# Antibody variants against a TfoX N-terminal domain-containing protein

The binder, an antibody Fv, covers a patch of strands and loops bordered by the target's C-terminal helix. This surface mixes aromatic and aliphatic side chains with polar ones, including an acidic loop residue. The target is a TfoX N-terminal domain-containing protein from Flavobacteriaceae.

Target sequence: MKVTEGFLAYVLDQLAQWEGVYTQKMFGGVGLFYEGLMFGLVYNDSVALKVDLSNQSKYIAAGEAPITVFKTNTPLPSYYTVPGSVFENASDFVSWAKESYQIQVQKL

Starting binder: VH: EVQLVQSGAEVKKPGASVKVSCKASGYTIIFPAYHWVRQAPGQGLEWIGGIIPSLEKPIYRRKFQGRVTMTADTSTSTVYMELSSLRSEDTAVYYCARVHGFHLDYWGQGTLVTVSS VL: DVQVTQSPSSLSASVGDRVTITCRSSQSIDDPFDQYGLSWYLHKPGKAPQLLIYEVSNRASGVPDRFSGSGSGTDFTLTISSLQPEDFATYYCMQNHRLRITFGQGTKVEIK

Predicted complex (target, then binder):
């Protein structure tokens, strides 16, 4: 498995204050879901969140880029890795994750 | 244990409305999304629409827009589908189903709605 | 509007046969993960549909190894490697794109 149990547990701990987050196995990685919408993913012990023009600038300013997945290292243009300072602060991480969820809500 | 329990069978006349309930147990209803799917006699499965209960946000198949209303009552862990202006071709078994990831992992037992003159 | 075409619409087979059912989506996938919104269901008269395969290729809990799913892009396949008596049913593929659902028309697998 390309996602260690320890890393996944840490990701879920950082999201614990947001009740209802659940995961679904994706070939080699893990999708992060809320209310039927995928807002993020975990792959190769890296975490990424859904991004569009509404929230992209702060990821780029922090030096983040699209996460790469599969053995071909294919970039996912709309899923950016999360800055370490954000990921390590649960309140910030949840705030950024909820933005990503709202992006998916708006596409309904 | 996760369960979706639907209301009982209904017999309706053309032009009437029907409201089917789907009560969830074994988890907090507010978190998953739910879909309604029907099967008319001799036909395949047909998606009607879905709802995100916490947002009270329905998403309807275009064919049913204007005739269907989907609601949720989080205090009773129940989602509802109401179909109005019933026709004979609306005779079907109606299912509710829970979304997990991209798939439907739990289904209600089905509710037969019969529309007859 | 994603359309999903399933084939064949019916087939007759014997116990032990290999069965292949195909599902083709009309397209168009704007996120690489959208293609993984495809799942397969078994449906028997008088019972609720039952999940078999989720996100293209993952077997649901309790589903025997003889069931497998594959595919990418617009073309997807359900395979039953050795048909058993309990496998005679109608099978549906389903595409989920942003909570909008499209079912294939179904494939009835009947005993020969």
């Amino acid at each position: 498995m390309k996602v260690t149990e320890g890393f996944l547990a840490y990701v879920l701990d950082q999201l614990a204050q947001w009740e209802g987050v659940y995961t679904q196995k994706m070939f080699g990685g893990v999708g992060l879901f809320y209310e039927g919408l995928m807002f993020g993913l975990v792959y190769n012990d890296s975490v990424a969140l859904k991004v569009d023009l509404s929230n992209q600038s702060k990821y780029i300013a922090a030096g983040e880029a699209p996460i790469t997945v599969f053995k071909t290292n294919t970039p996912l243009p709309s899923y950016y890795t999360v800055p370490g300072s954000v990921f390590e602060n649960a309140s910030d991480f949840v705030s950024w994750a909820k933005e990503s969820y709202q992006i998916q809500v708006q596409k309904l | 244990e996760v369960q979706l329990v639907q209301s009982g069978a209904e017999v309706k006349k053309p032009g009437a409305s029907v409201k089917v309930s789907c009560k969830a147990s074994g988890y907090t209803i507010i978190f998953p999304a739910y879909h309604w799917v029907r099967q008319a006699p001799g036909q395949g499965l047909e998606w009607i629409g879905g709802i995100i209960p916490s947002l009270e946000k329905p998403i309807y198949r275009r064919k049913f827009q204007g005739r269907v209303t989907m609601t949720a009552d989080t205090s009773t862990s129940t989602v509802y589908m109401e179909l109005s202006s019933l026709r004979s071709e609306d005779t079907a078994v109606y299912y509710c189903a829970r979304v997990h990831g991209f798939h439907l992992d739990y289904w209600g037992q089905g509710t037969l709605v019969t529309v007859s003159s | 509007d994603v359309q999903v075409t399933q084939s064949p619409s019916s087939l007759s087979a014997s116990v032990g046969d290999r069965v292949t059912i195909t599902c083709r989506s009309s397209q168009s996938i704007d996120d690489p993960f959208d293609q993984y919104g495809l799942s397969w269901y078994l449906h028997k008269p008088g019972k609720a549909p039952q999940l078999l395969i989720y996100e293209v290729s993952n077997r649901a809990s309790g589903v025997p190894d003889r069931f497998s799913g594959s595919g990418s892009g617009t073309d997807f396949t359900l395979t039953i490697s050795s048909l058993q008596p309990e496998d005679f049913a109608t099978y549906y593929c389903m595409q989920n794109h942003r909570l909008r659902i499209t079912f294939g028309q179904g494939t009835k697998v009947e005993i020969k």

Binder residues are marked heavy or light and are numbered sequentially along each chain. Each mutant is built on the baseline, the best design so far, and compared with it. All structures, gains, losses and neutral effects here are computational estimates, not measurements.

1. Heavy H103Q is predicted to enhance affinity. In CDR-H3, the histidine only grazes target Q24, whereas glutamine hydrogen-bonds to it. A flexible amide that can both donate and accept a hydrogen bond probably suits this partner, although several CDR-L1 contacts also rearrange. The change joins the baseline.

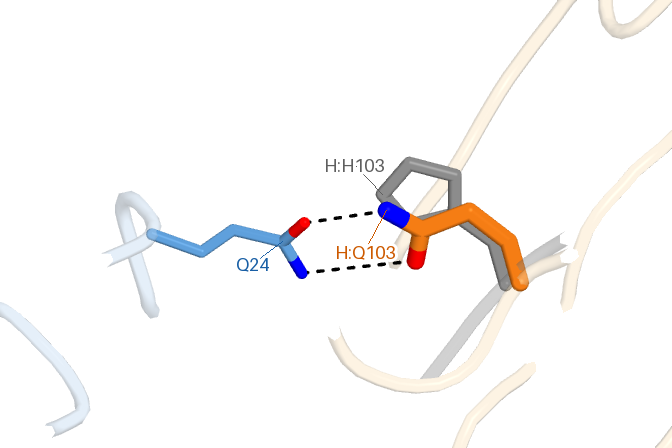
Heavy H103Q beside target Q24, with the old side chain gray, the new one orange and the target blue. In every panel, a dashed line is a polar contact in that particular model; the text counts only contacts that most of the models share.

2. Judged against the baseline, light N58H + L99I gives greatly diminished predicted binding. Light L99 in CDR-L3 rests against target L37 and L108, but isoleucine keeps only L108. Light position 58 in CDR-L2 remains marginal, brushing target F27 instead of K25. Isoleucine's different branching may fit poorly, but the pairing prevents assigning blame, and neither change is kept.

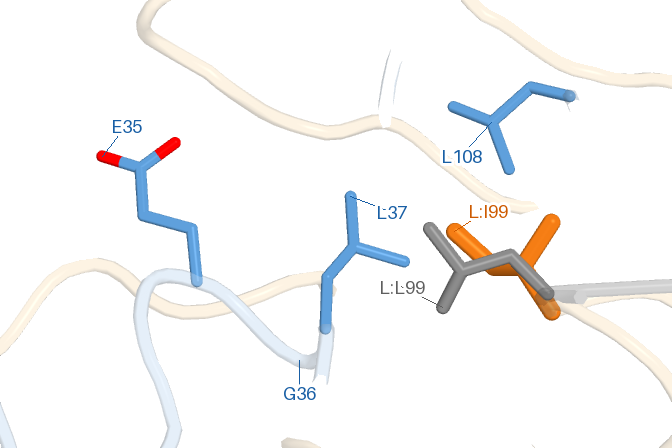
Light L99I with target E35, G36, L37 and L108.

3. For heavy F31G + I52L, computed affinity goes up. Glycine in CDR-H1 gives up the ring's contacts with target E19 and G20 but retains the backbone hydrogen bond to target E35. Leucine in CDR-H2 meets that glutamate as isoleucine does. Heavy A33 and P53 now also lie against it, and heavy I30 reaches target E19. Perhaps the two loops settle more closely around the glutamate. Both changes carry forward, their separate contributions unknown.

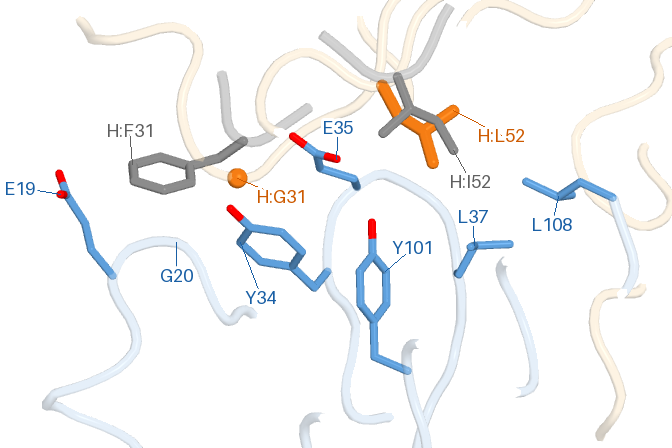
Heavy F31G + I52L among target residues including E19, G20 and E35.

4. If the binder undergoes light R98E, its complex is expected to form far less readily. This CDR-L3 arginine lies against target K107 despite their like charges, and glutamate turns that pairing into a salt bridge. However, heavy I30 loses target E19, and heavy A33 and P53 lose target E35. The local attraction may come at the cost of the heavy chain's fit. Arginine stays.

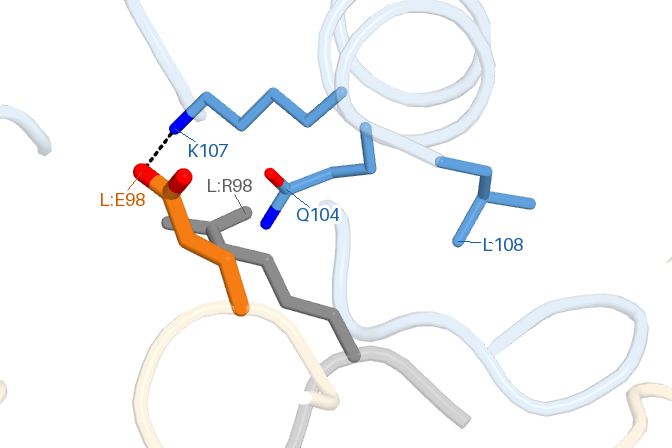
Light R98E with target Q104, K107 and L108.

5. Heavy I30R + light R98Q is modelled as strongly affinity-lowering. The new CDR-H1 arginine loses isoleucine's contact with target E19, while the glutamine only skims target K107 and L108. Target E35 also loses its backbone bond to heavy G31 and its packing with heavy A33 and L52. That loosening could explain the drop, whichever change causes it. Both are dropped.

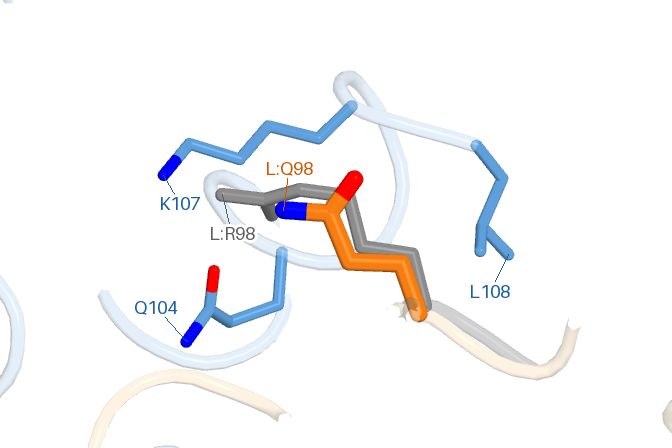
Light R98Q near target Q104, K107 and L108.

6. Relative to the baseline, heavy I30S + S54T weakens predicted binding. Serine at heavy position 30 no longer reaches target E19. Threonine in CDR-H2 preserves the hydrogen bonds to target Y34 and E35 but stops packing against the tyrosine. Either loss of close contact could contribute, and the baseline stands.

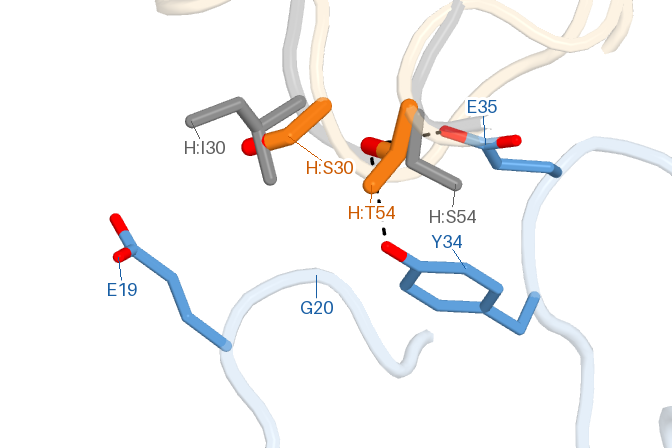
Heavy I30S + S54T with target E19, G20, Y34 and E35.

7. With heavy L52V, computed affinity falls sharply. Valine still touches target E35, but heavy A33, S54 and K57 lose their packing with target E35, Y34 and V105, respectively. Leucine is retained, and its longer side chain may support the surrounding loops better than compact, beta-branched valine.

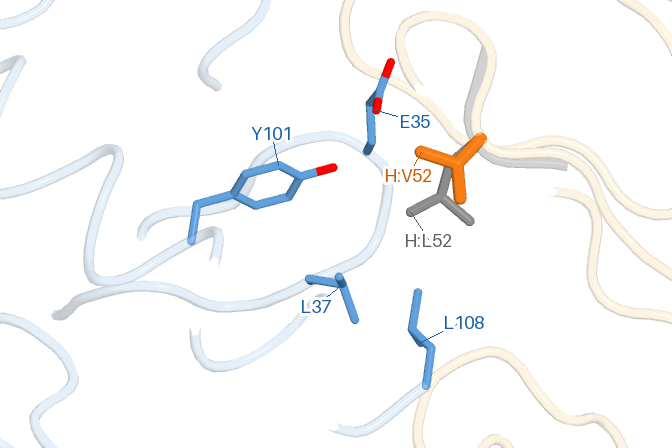
Heavy L52V with target E35, L37, Y101 and L108.

8. If the binder takes on light Y54Q, the complex is predicted to form less readily. This framework tyrosine lies against target Q24, whereas glutamine finds no stable contact. Neighboring light E55 shifts from target M26 to Q24. The broad ring seems to supply a surface that the amide cannot, so even a framework position can matter. Tyrosine remains.

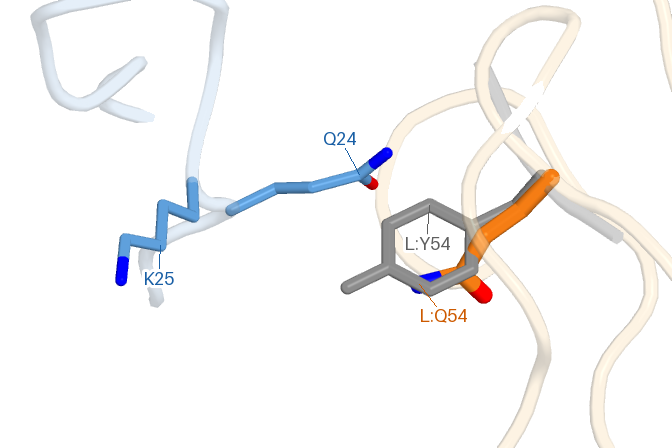
Light Y54Q beside target Q24 and K25.

9. Heavy V99I is predicted to roughly preserve affinity. At this CDR-H3 position, both side chains make only glancing contact with target Y22 and G36. The extra carbon apparently finds room but nothing useful to do, and the change is not adopted.

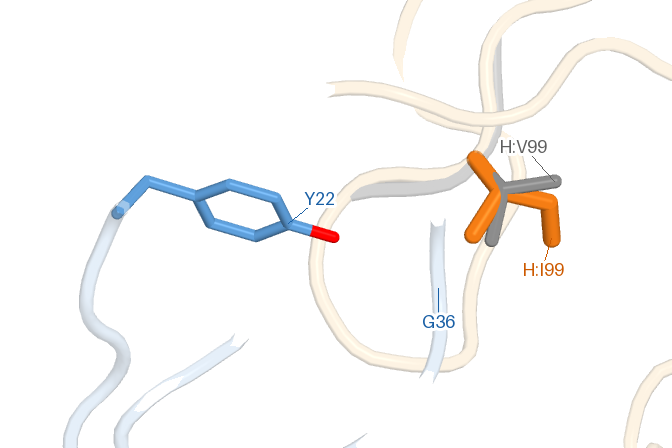
Heavy V99I near target Y22 and G36.

10. Compared with the baseline, light L99K confers much weaker modelled binding. Leucine nestles against target G36, L37 and L108. With lysine, no reliable bound arrangement emerges, so new contacts cannot be described. Burying a charge in this nonpolar patch is a plausible cost, and leucine stays.

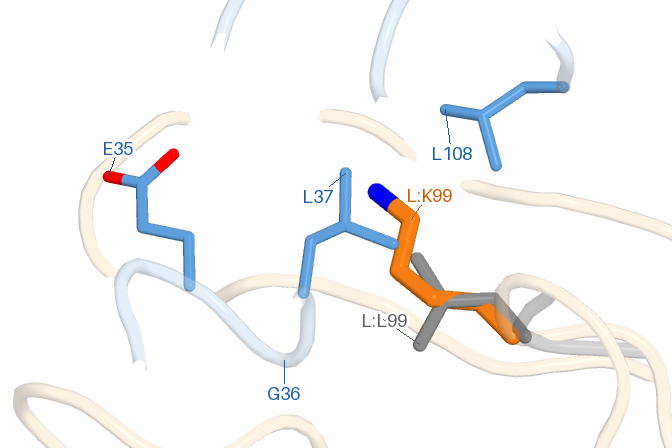
Light L99K with target E35, G36, L37 and L108.

11. For heavy S54R, computed affinity is about flat. Serine touches target Y34 and hydrogen-bonds to both it and target E35, while arginine keeps only a backbone hydrogen bond to the glutamate. Serine's side-chain contacts therefore appear dispensable, although the baseline keeps it.

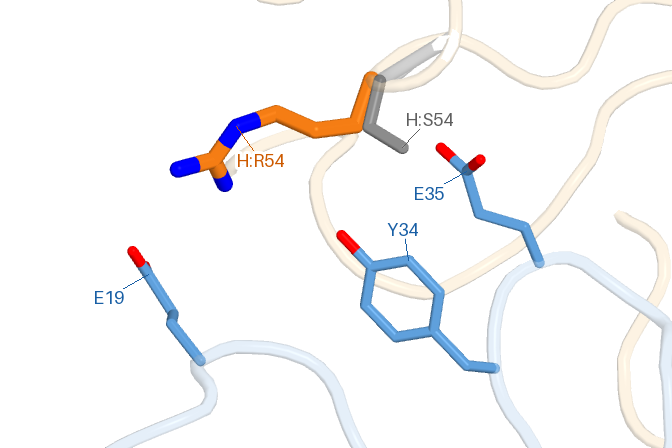
Heavy S54R with target E19, Y34 and E35.

12. With heavy G31S + F102L, the complex is expected to form much less readily. Serine preserves the backbone bond to target E35, but leucine in CDR-H3 reaches only target F33, where phenylalanine spans M26 and F33. Heavy A33 and S54 also lose packing with target E35 and Y34. Reduced hydrophobic coverage, a less accommodating CDR-H1 or both may be responsible. Neither change carries forward.

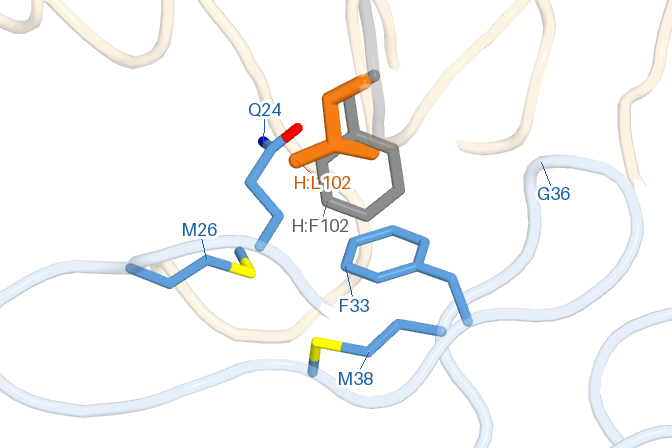
Heavy F102L among target residues including M26, F33 and M38.

13. Heavy P53K + K57F is predicted to lower affinity greatly. In CDR-H2, the new lysine replaces proline's packing against target E35 with a salt bridge and a backbone hydrogen bond. Phenylalanine keeps target L108 but loses V105, and heavy L55 parts from target Y101. Lost helix contacts or the loss of proline's rigidity may outweigh the added bonds. The baseline is unchanged.

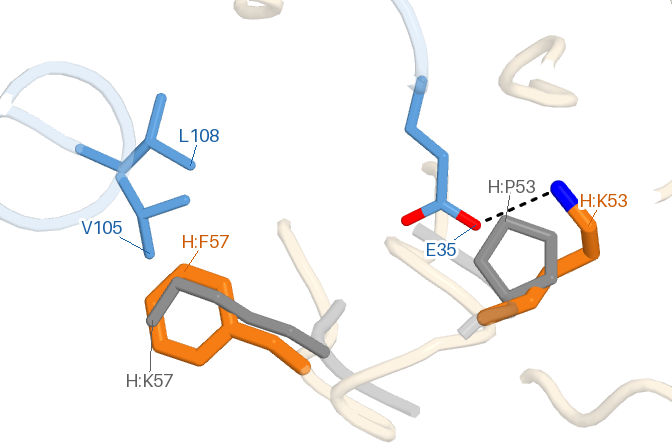
Heavy P53K + K57F with target E35, V105 and L108.

14. Judged against the baseline, heavy L55V + H100R markedly diminishes predicted binding. The CDR-H2 leucine lies on target Y101 and V105, whereas valine scarcely reaches the helix. Arginine in CDR-H3 maintains histidine's contact with target Y22, but light Y54 loses target Q24. Valine's shorter reach is one possible cause, though the two changes cannot be separated. Both are set aside.

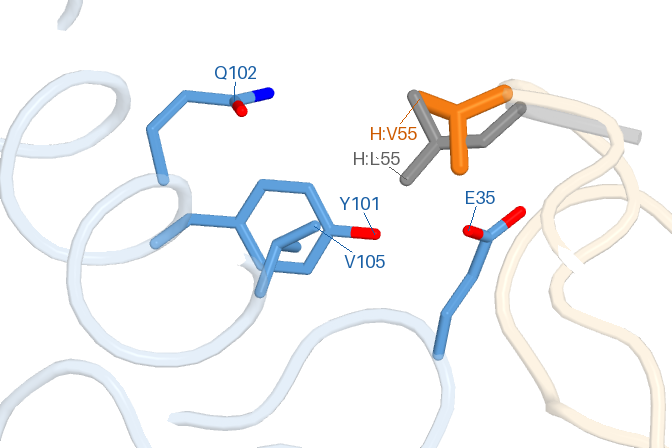
Heavy L55V with target E35, Y101, Q102 and V105.

15. For heavy P32R, computed affinity rises. The CDR-H1 proline sits at the fringe of target Y22 and E35, whereas arginine lies against the tyrosine. Its long chain and flat, charged tip suit an aromatic ring, which may explain the gain even though heavy L55, heavy K57 and light F33 lose target Y101, V105 and M26, respectively. The change is kept.

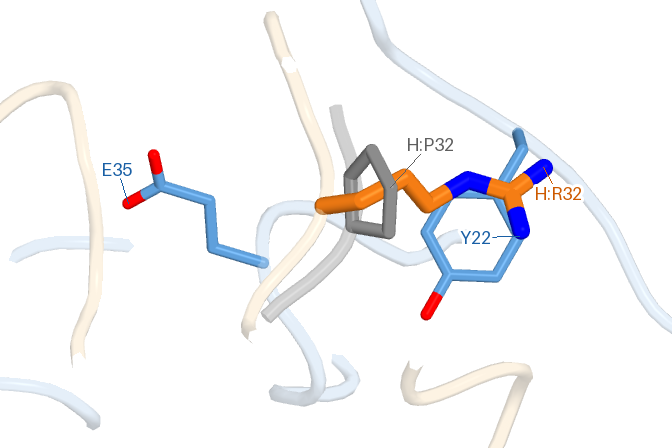
Heavy P32R beside target Y22 and E35.

The best design of the series carries heavy F31G + P32R + I52L + H103Q with the starting light chain, and is predicted to bind far better than the start.

Final binder: VH: EVQLVQSGAEVKKPGASVKVSCKASGYTIIGRAYHWVRQAPGQGLEWIGGILPSLEKPIYRRKFQGRVTMTADTSTSTVYMELSSLRSEDTAVYYCARVHGFQLDYWGQGTLVTVSS VL: DVQVTQSPSSLSASVGDRVTITCRSSQSIDDPFDQYGLSWYLHKPGKAPQLLIYEVSNRASGVPDRFSGSGSGTDFTLTISSLQPEDFATYYCMQNHRLRITFGQGTKVEIK

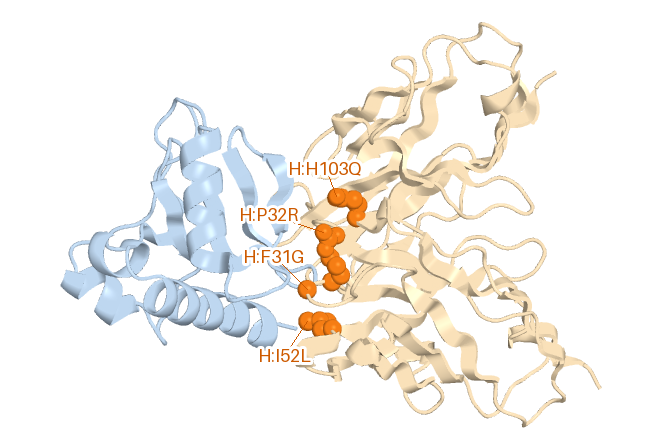
The final complex, with the target pale blue, the binder pale orange and the side chains that differ from the start as orange spheres.

The predictions favor a binder that fits closely around target E35, using a backbone hydrogen bond from heavy G31 and packing from heavy A33, L52 and P53. Leucine is strongly preferred to valine at heavy position 52. Along the neighboring strand, they favor long-reaching heavy R32 against target Y22, and both the amide of heavy Q103 and the ring of light Y54 against target Q24.

Nonpolar side chains cover much of the remaining site. Light L99 meets target L37 and L108, heavy F102 spans target M26 and F33, and heavy L55 rests on target V105, although the two heavy positions are varied only alongside other changes. Light F33 sits in a broad hydrophobic patch but is never varied.

Heavy positions 54 and 99 tolerate arginine and isoleucine, respectively, without clear benefit. The predictions argue against lysine at light position 99, shortening the side chains that span hydrophobic patches, and reversing the charge of light R98. They do not reward an added salt bridge here when packing is lost elsewhere.